# Reading a nanobody interface on a bacterial glutamine amidotransferase

Our target was a bacterial glutamine amidotransferase, or possibly one domain of it. The site combined several strands with neighbouring loops and a little helix.

The target sequence: MLGICYGCQLLNVWRGGSLYQHLPDLEHVQLRHQRRQREESVPRHFVRIEPHSKLAQILGMEQTEVVSAHHQAIREPGKNLKVVACSPDSVVEAVEDPSLPFFIGVQWHPERDPDAPATRALFRAFVRACLEE

The starting nanobody: QVQLVESGGGLVQAGGSLRLSCAASGSISEFLLVGWYRQAPGKQRELVAAIFRGGSPNYADSVKGRFTLSRDNAKNTVYLQMNSLKPEDTAVYYCNVIHGGVYWGQGTQVTVSS

Modelled complex:
Amino acid sequence: MLGICYGCQLLNVWRGGSLYQHLPDLEHVQLRHQRRQREESVPRHFVRIEPHSKLAQILGMEQTEVVSAHHQAIREPGKNLKVVACSPDSVVEAVEDPSLPFFIGVQWHPERDPDAPATRALFRAFVRACLEE
Amino acid sequence: QVQLVESGGGLVQAGGSLRLSCAASGSISEFLLVGWYRQAPGKQRELVAAIFRGGSPNYADSVKGRFTLSRDNAKNTVYLQMNSLKPEDTAVYYCNVIHGGVYWGQGTQVTVSS
Repeated sequence: MLGICYGCQLLNVWRGGSLYQHLPDLEHVQLRHQRRQREESVPRHFVRIEPHSKLAQILGMEQTEVVSAHHQAIREPGKNLKVVACSPDSVVEAVEDPSLPFFIGVQWHPERDPDAPATRALFRAFVRACLEE
Repeated sequence: QVQLVESGGGLVQAGGSLRLSCAASGSISEFLLVGWYRQAPGKQRELVAAIFRGGSPNYADSVKGRFTLSRDNAKNTVYLQMNSLKPEDTAVYYCNVIHGGVYWGQGTQVTVSS
């Protein structure tokens, strides 16, 4: 399974996790995670990825710049979900279930950055996981 | 599960120094992120300093040059050295860790008198 942005939040809640309802209300969130009114482009920021995670293996990297367009984020990860990426301001950016072959949620928008190496690696791995079922 | 215990807070005069400690129940070299956050009365919690695994510390602009984040892996302890303290630094200081989950300490009070 692959959850993107809102899909990442939904799979977390389904596993009994919780969400922050509005990131700009949280003082520890100092990066922009969504476009403000009148901005011409969506914000970008870096995420750090857990070195031994399935996500790190899929992407072949432990840090990448991502396109962000969300005002909610994971507060408490759900049952059997491991946090495997975060922003410098401590926002959860990815979770995975390490007990499953492919069960990953990413908070950013890889579909809005189709030429990024991380985007191509993620969708290639997802298609591969679908074909092996 | 990571347990976090902050200590080292207290009352200090402006221009003084304090060193905060955060003792962790796990190996701090394994944590994806370790950081310090603070919350002043009537204000929201804000980043003070944080470090990714294998990275360099990031500091809030308001504390750059005055505060230093450091680690002692042997003691599983993270430190915040706070120098040249100002009344604006008065807050509860929280340790934060990301390691599979998201963990916060109980907080330690820092009060800077003028």

Numbering runs sequentially along each chain, without an antibody scheme. All structures and binding effects here are model predictions, so experiments might show something different.

At the start, the nanobody's first binding loop, CDR1, lay against target A85, C86 and S90. CDR2 met target R48, E50 and P88, CDR3 paired with the backbone of target V83, and the framework rested along target D25 to Q30. Each variant was built on the best design so far, which we'll call the baseline, and compared with it.

## The loops around target R48 and V83

We began with G54A/G100R. Binder G54 grazed target R48, while G100 shared a backbone hydrogen bond with target V83. Predicted affinity fell. The variant could not be placed reliably on the target, so there were no new contacts to explain why.

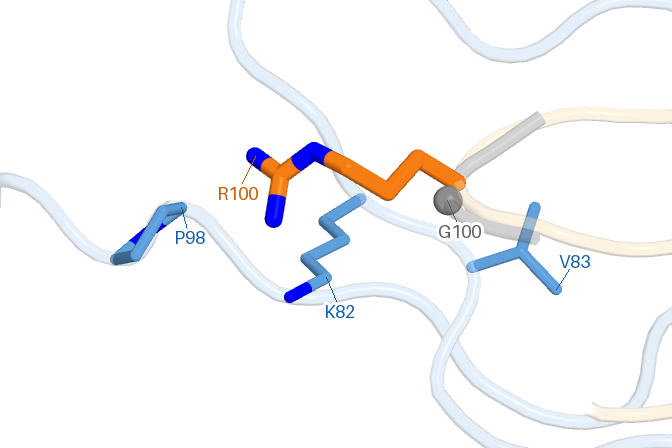
G100R laid onto the baseline pose near target K82, V83 and P98, with the old side chain gray, the new one orange and target residues blue. These views use one predicted model apiece and draw its polar contacts as dashes; some don't hold up in repeat predictions, and the text doesn't count them.

Next came E30D/F52L. Binder E30 brushed target E50, and F52 lay against target R48, C86, S87 and P88. This variant ranked higher and became the baseline. D30 remained peripheral, and L52 kept all of the ring's partners except target C86. Perhaps the smaller leucine fitted more easily, although the two changes were not separated.

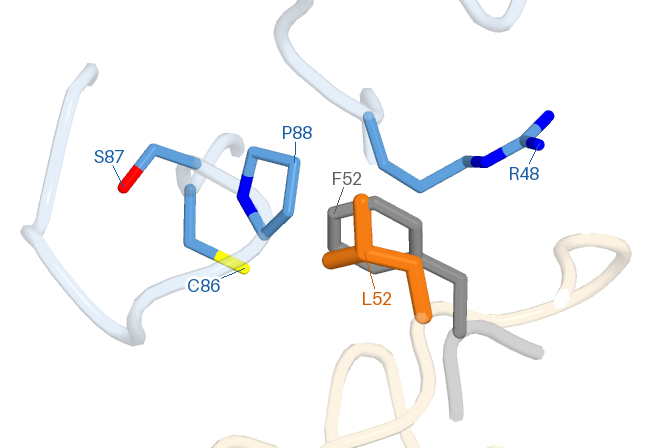
F52L beside target R48, C86, S87 and P88.

R53Y/G54Y put two aromatic rings into CDR2. Binder R53 had formed a salt bridge with target E50, leaned on target P51 and hydrogen-bonded through its backbone to target R48, which G54 skimmed. Predicted affinity fell sharply, and no dependable pose emerged. Losing the positive charge or crowding the loop could each have been responsible.

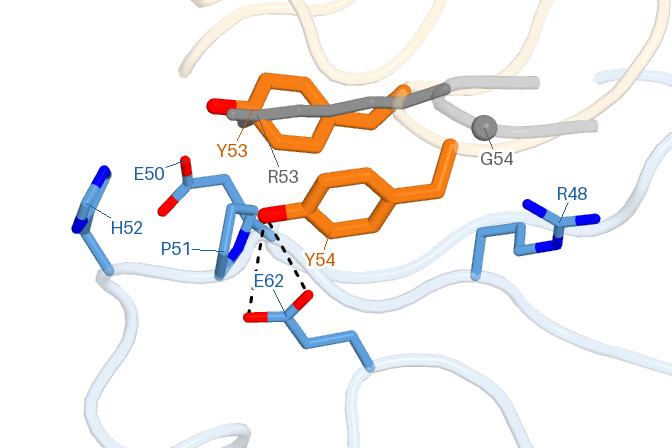
R53Y/G54Y near target R48, E50 and P51.

In L52G/G55A, we changed the leucine resting on target R48, S87 and P88, along with a glycine that had no stable partner. The result was expected to be a weaker binder. G52 and A55 only grazed target R48. Binder L33 picked up target P88, but that apparently did not replace the surface the leucine had covered.

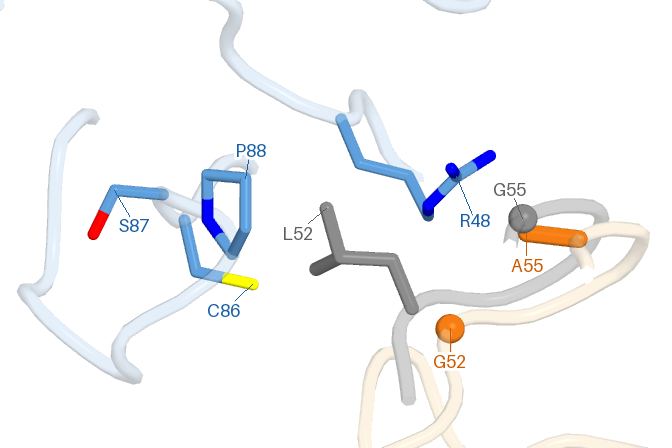
L52G/G55A with target R48, C86, S87 and P88.

L32R/V102S replaced two hydrophobic residues. Binder L32 nestled against target R48, A85 and C86, while V102 lightly touched a patch including target P77 and V92. The variant ranked far lower, with no trustworthy pose. An arginine next to target R48 plausibly traded good packing for charge repulsion, though the serine may also have mattered.

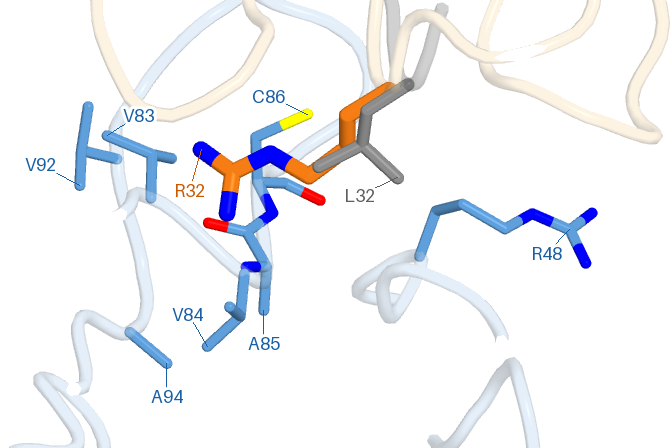
L32R laid onto the baseline pose near target R48, V84, A85 and C86.

D30V/R53K/G55R changed the binder's salt-bridging arginine, the aspartate at the fringe of target E50 and the unengaged G55. Predicted affinity held about level, and we kept the baseline. K53 preserved the arginine's contacts, suggesting that another long, positive side chain could do the job. Binder R55 hydrogen-bonded to target Q63, and framework Q44 and R45 regained bonds to the backbone of target D25, E27 and H28, without net benefit.

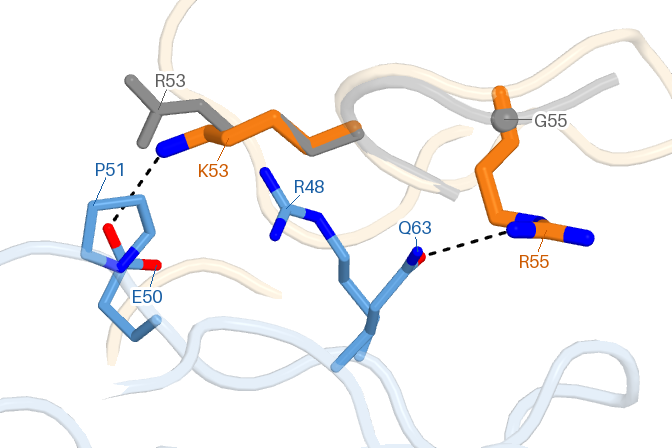
R53K/G55R with target R48, E50, P51 and Q63.

With R53T/G100D, we altered the partners of both target E50 and target V83. This was expected to be a much weaker binder, and its placement was uncertain. Threonine could not supply a salt bridge, and aspartate may have disfavoured a backbone shape that glycine adopts easily.

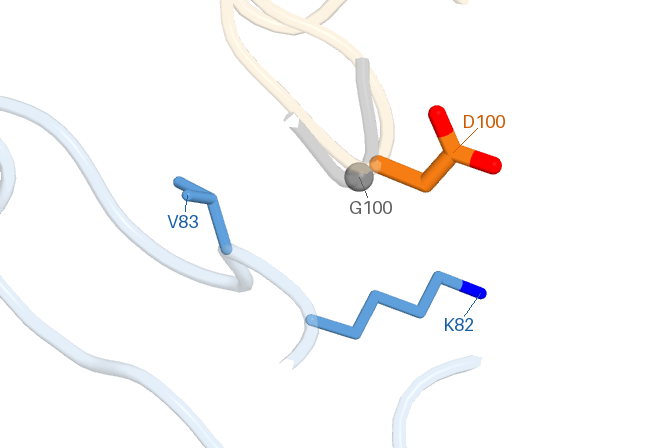
G100D beside target K82 and V83.

## The target loop from S87 to S90 and its surroundings

L33I/G100H changed the leucine lying on target C86 and S90, together with the glycine paired to target V83. Predicted affinity dropped steeply. Without a reliable pose we could only speculate: isoleucine branches closer to the backbone than leucine, and histidine needs far more room than glycine.

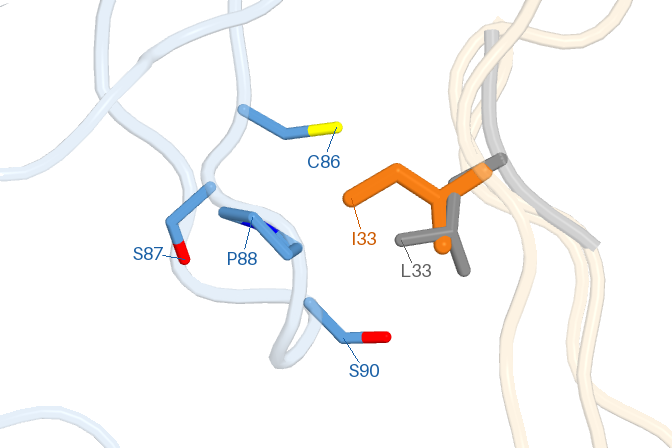
L33I laid onto the baseline pose by target C86, S87, P88 and S90.

G54S/G55R replaced adjacent binder glycines, of which only G54 brushed target R48. The variant ranked lower. Both new residues skimmed target R48, R55 also grazed target Q63, and binder L33 lost its packing against target C86. Since G55R had appeared in a neutral variant, serine at 54 was the likelier cause, perhaps through a shift in the loop.

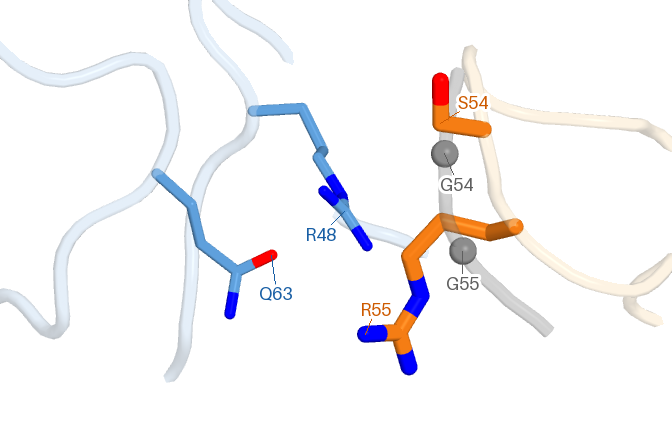
G54S/G55R near target R48 and Q63.

Then came L33N/L52D/N58Y. Binder L33 sat on target C86 and S90, L52 covered target R48, S87 and P88, and N58 scarcely reached target Q30 and P88. Predicted affinity rose, and all three changes entered the baseline.

N33 kept the leucine's partners and added a hydrogen bond to target S90. D52 formed a salt bridge with target R48, while Y58 spread across target Q30, L31, P88 and D89. Elsewhere, binder L32 gained target V84 and binder I98 lost target C86. The likely lesson was that short polar side chains could replace leucines where a matching partner waited, with the ring supplying extra packing.

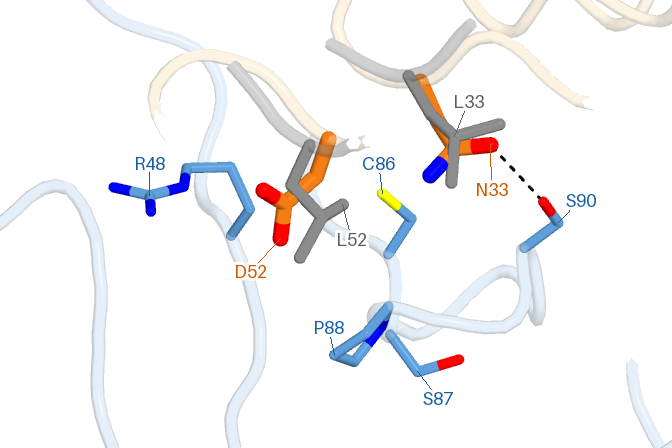
L33N/L52D with target R48, C86, P88 and S90.

Y58N/V102R exchanged that tyrosine and the valine now resting on target P77. This one was expected to be a weaker binder. N58 only brushed target P88 and D89. R102 hydrogen-bonded to the side chain and backbone of target S90, while binder Y37 lost its contact there. The new bonds seemingly did not make up for the missing ring.

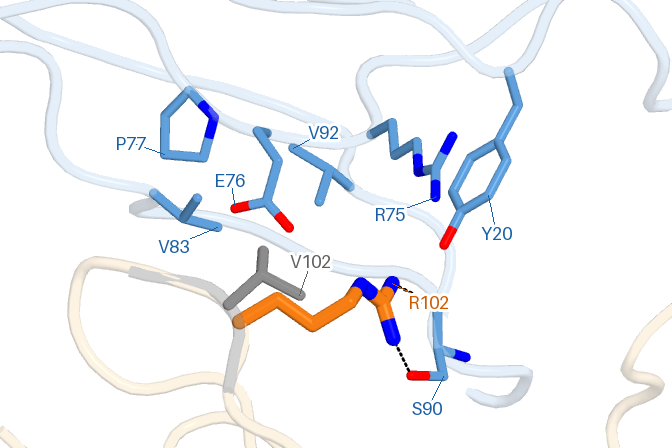
V102R among target R75, P77, V83, S90 and V92.

In D30K/R53N/G100M, we changed the aspartate bordering target E50, the arginine bridging to it and the glycine bonded to target V83. The variant ranked far lower and had no convincing pose. Both positions 53 and 100 had featured in earlier losses, so either could have contributed.

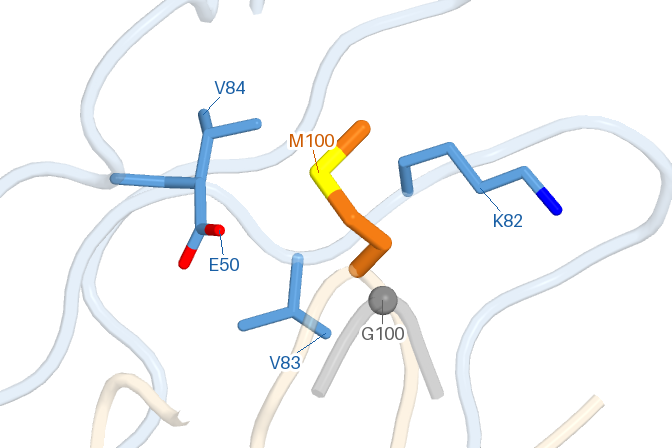
G100M with target E50, K82, V83 and V84.

N33D/V102L replaced the asparagine bonded to target S90 and the valine against target P77. Predicted affinity fell a long way, and the binding geometry was unresolved. Aspartate lacks asparagine's side-chain hydrogen-bond donor, and its charge may have been costly near binder D52 and target D89. An effect of the larger leucine could not be excluded.

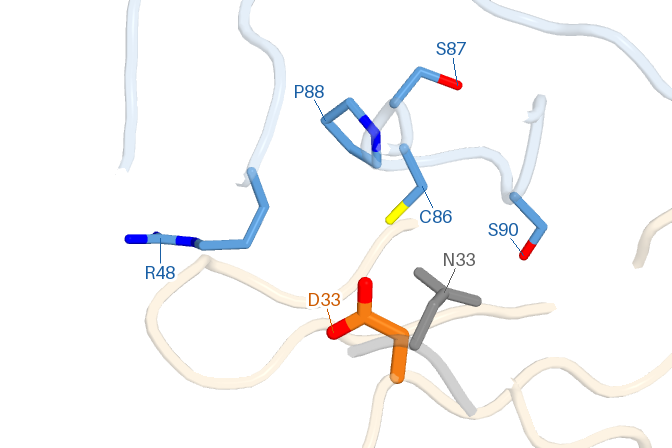
N33D laid onto the baseline pose near target R48, C86 and S90.

## The flanks of CDR2 and CDR3

S56I/P57T changed two binder residues with no lasting target contact. It ranked higher and became the baseline. I56 just grazed target R48, and T57 remained unengaged. Meanwhile, binder R53 lost its salt bridge to target E50 and its backbone bond to target R48, and binder Y37 came away from target S90. These contacts did not explain the gain.

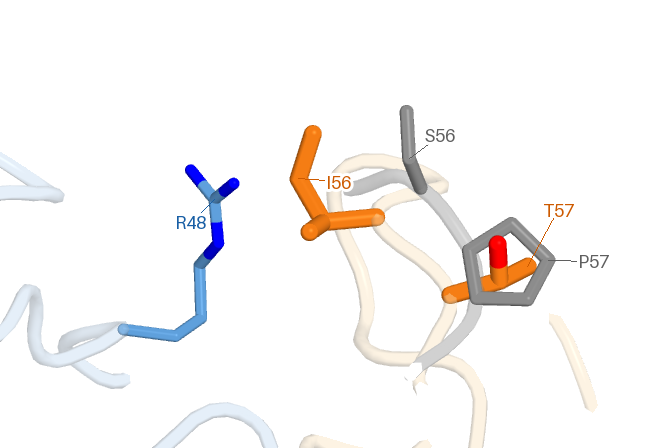
S56I/P57T with target R48.

G54R/G101P/V102I involved only light contacts: binder G54 with target R48, G101 with target P77, and V102 with target R75, P77, V83 and V92. The variant was expected to be a far weaker binder, and no credible pose was found. Arginine may have been repelled by target R48, or proline may have distorted the backbone beside binder G100.

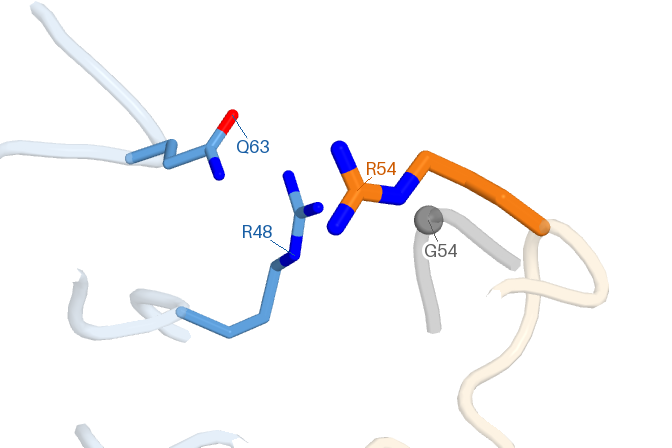
G54R laid onto the baseline pose near target R48 and Q63.

V34I/V102R changed that same lightly engaged valine and another with no steady target partner. Predicted affinity was essentially unchanged, so the baseline stayed. I34 still had no partner, while R102 again hydrogen-bonded to target S90. Binder Y37 also bonded to that serine, and binder E46 met target H28. Arginine thus seemed tolerable at 102, which pointed to the lost tyrosine as the trouble in Y58N/V102R.

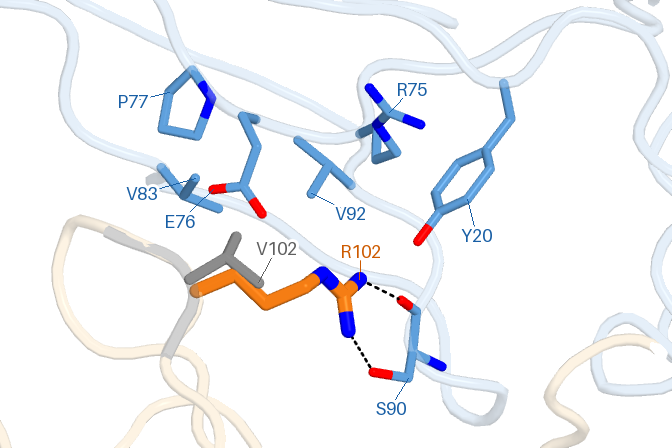
V102R beside target R75, P77, S90 and V92.

## The whole interface

The best design overall was the baseline established by S56I/P57T. Relative to the start it carried E30D/L33N/F52D/S56I/P57T/N58Y and ranked far higher, with moderate confidence in its predicted interface.

Its sequence: QVQLVESGGGLVQAGGSLRLSCAASGSISDFLNVGWYRQAPGKQRELVAAIDRGGITYYADSVKGRFTLSRDNAKNTVYLQMNSLKPEDTAVYYCNVIHGGVYWGQGTQVTVSS

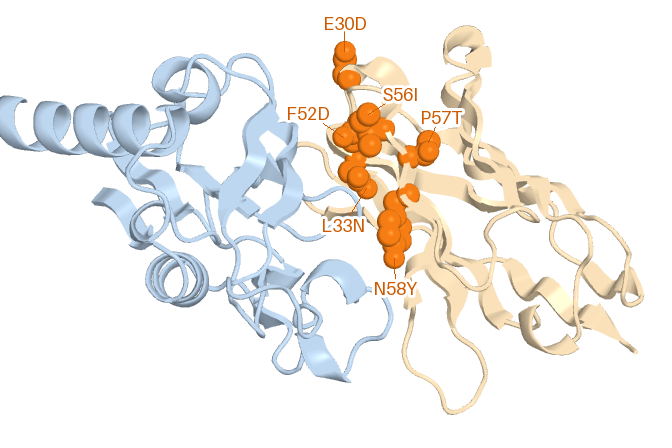
The final complex, with the target pale blue, the binder pale orange and side chains that differ from the start as orange spheres.

So what did this target want? The predictions favoured a hydrophobic binder L32 against target V84 to C86, with binder I98 on target V83 and S90, although I98 was never varied. Around these, they favoured three changes that arrived together: a neutral amide at binder 33 for target S90, an acid at 52 for target R48, and an aromatic ring at 58 over target P88 and D89. The binder pair I56/T57 also helped, for unclear reasons.

They also favoured keeping binder G100, paired with target V83, along with G54 and a long, positive side chain at 53, even though its salt bridge was absent from the best design. The changes to avoid were replacing those glycines, neutralising binder position 53, and introducing arginine at 32 or aspartate at 33. Each was only seen alongside other changes, so these cautions remained inferences.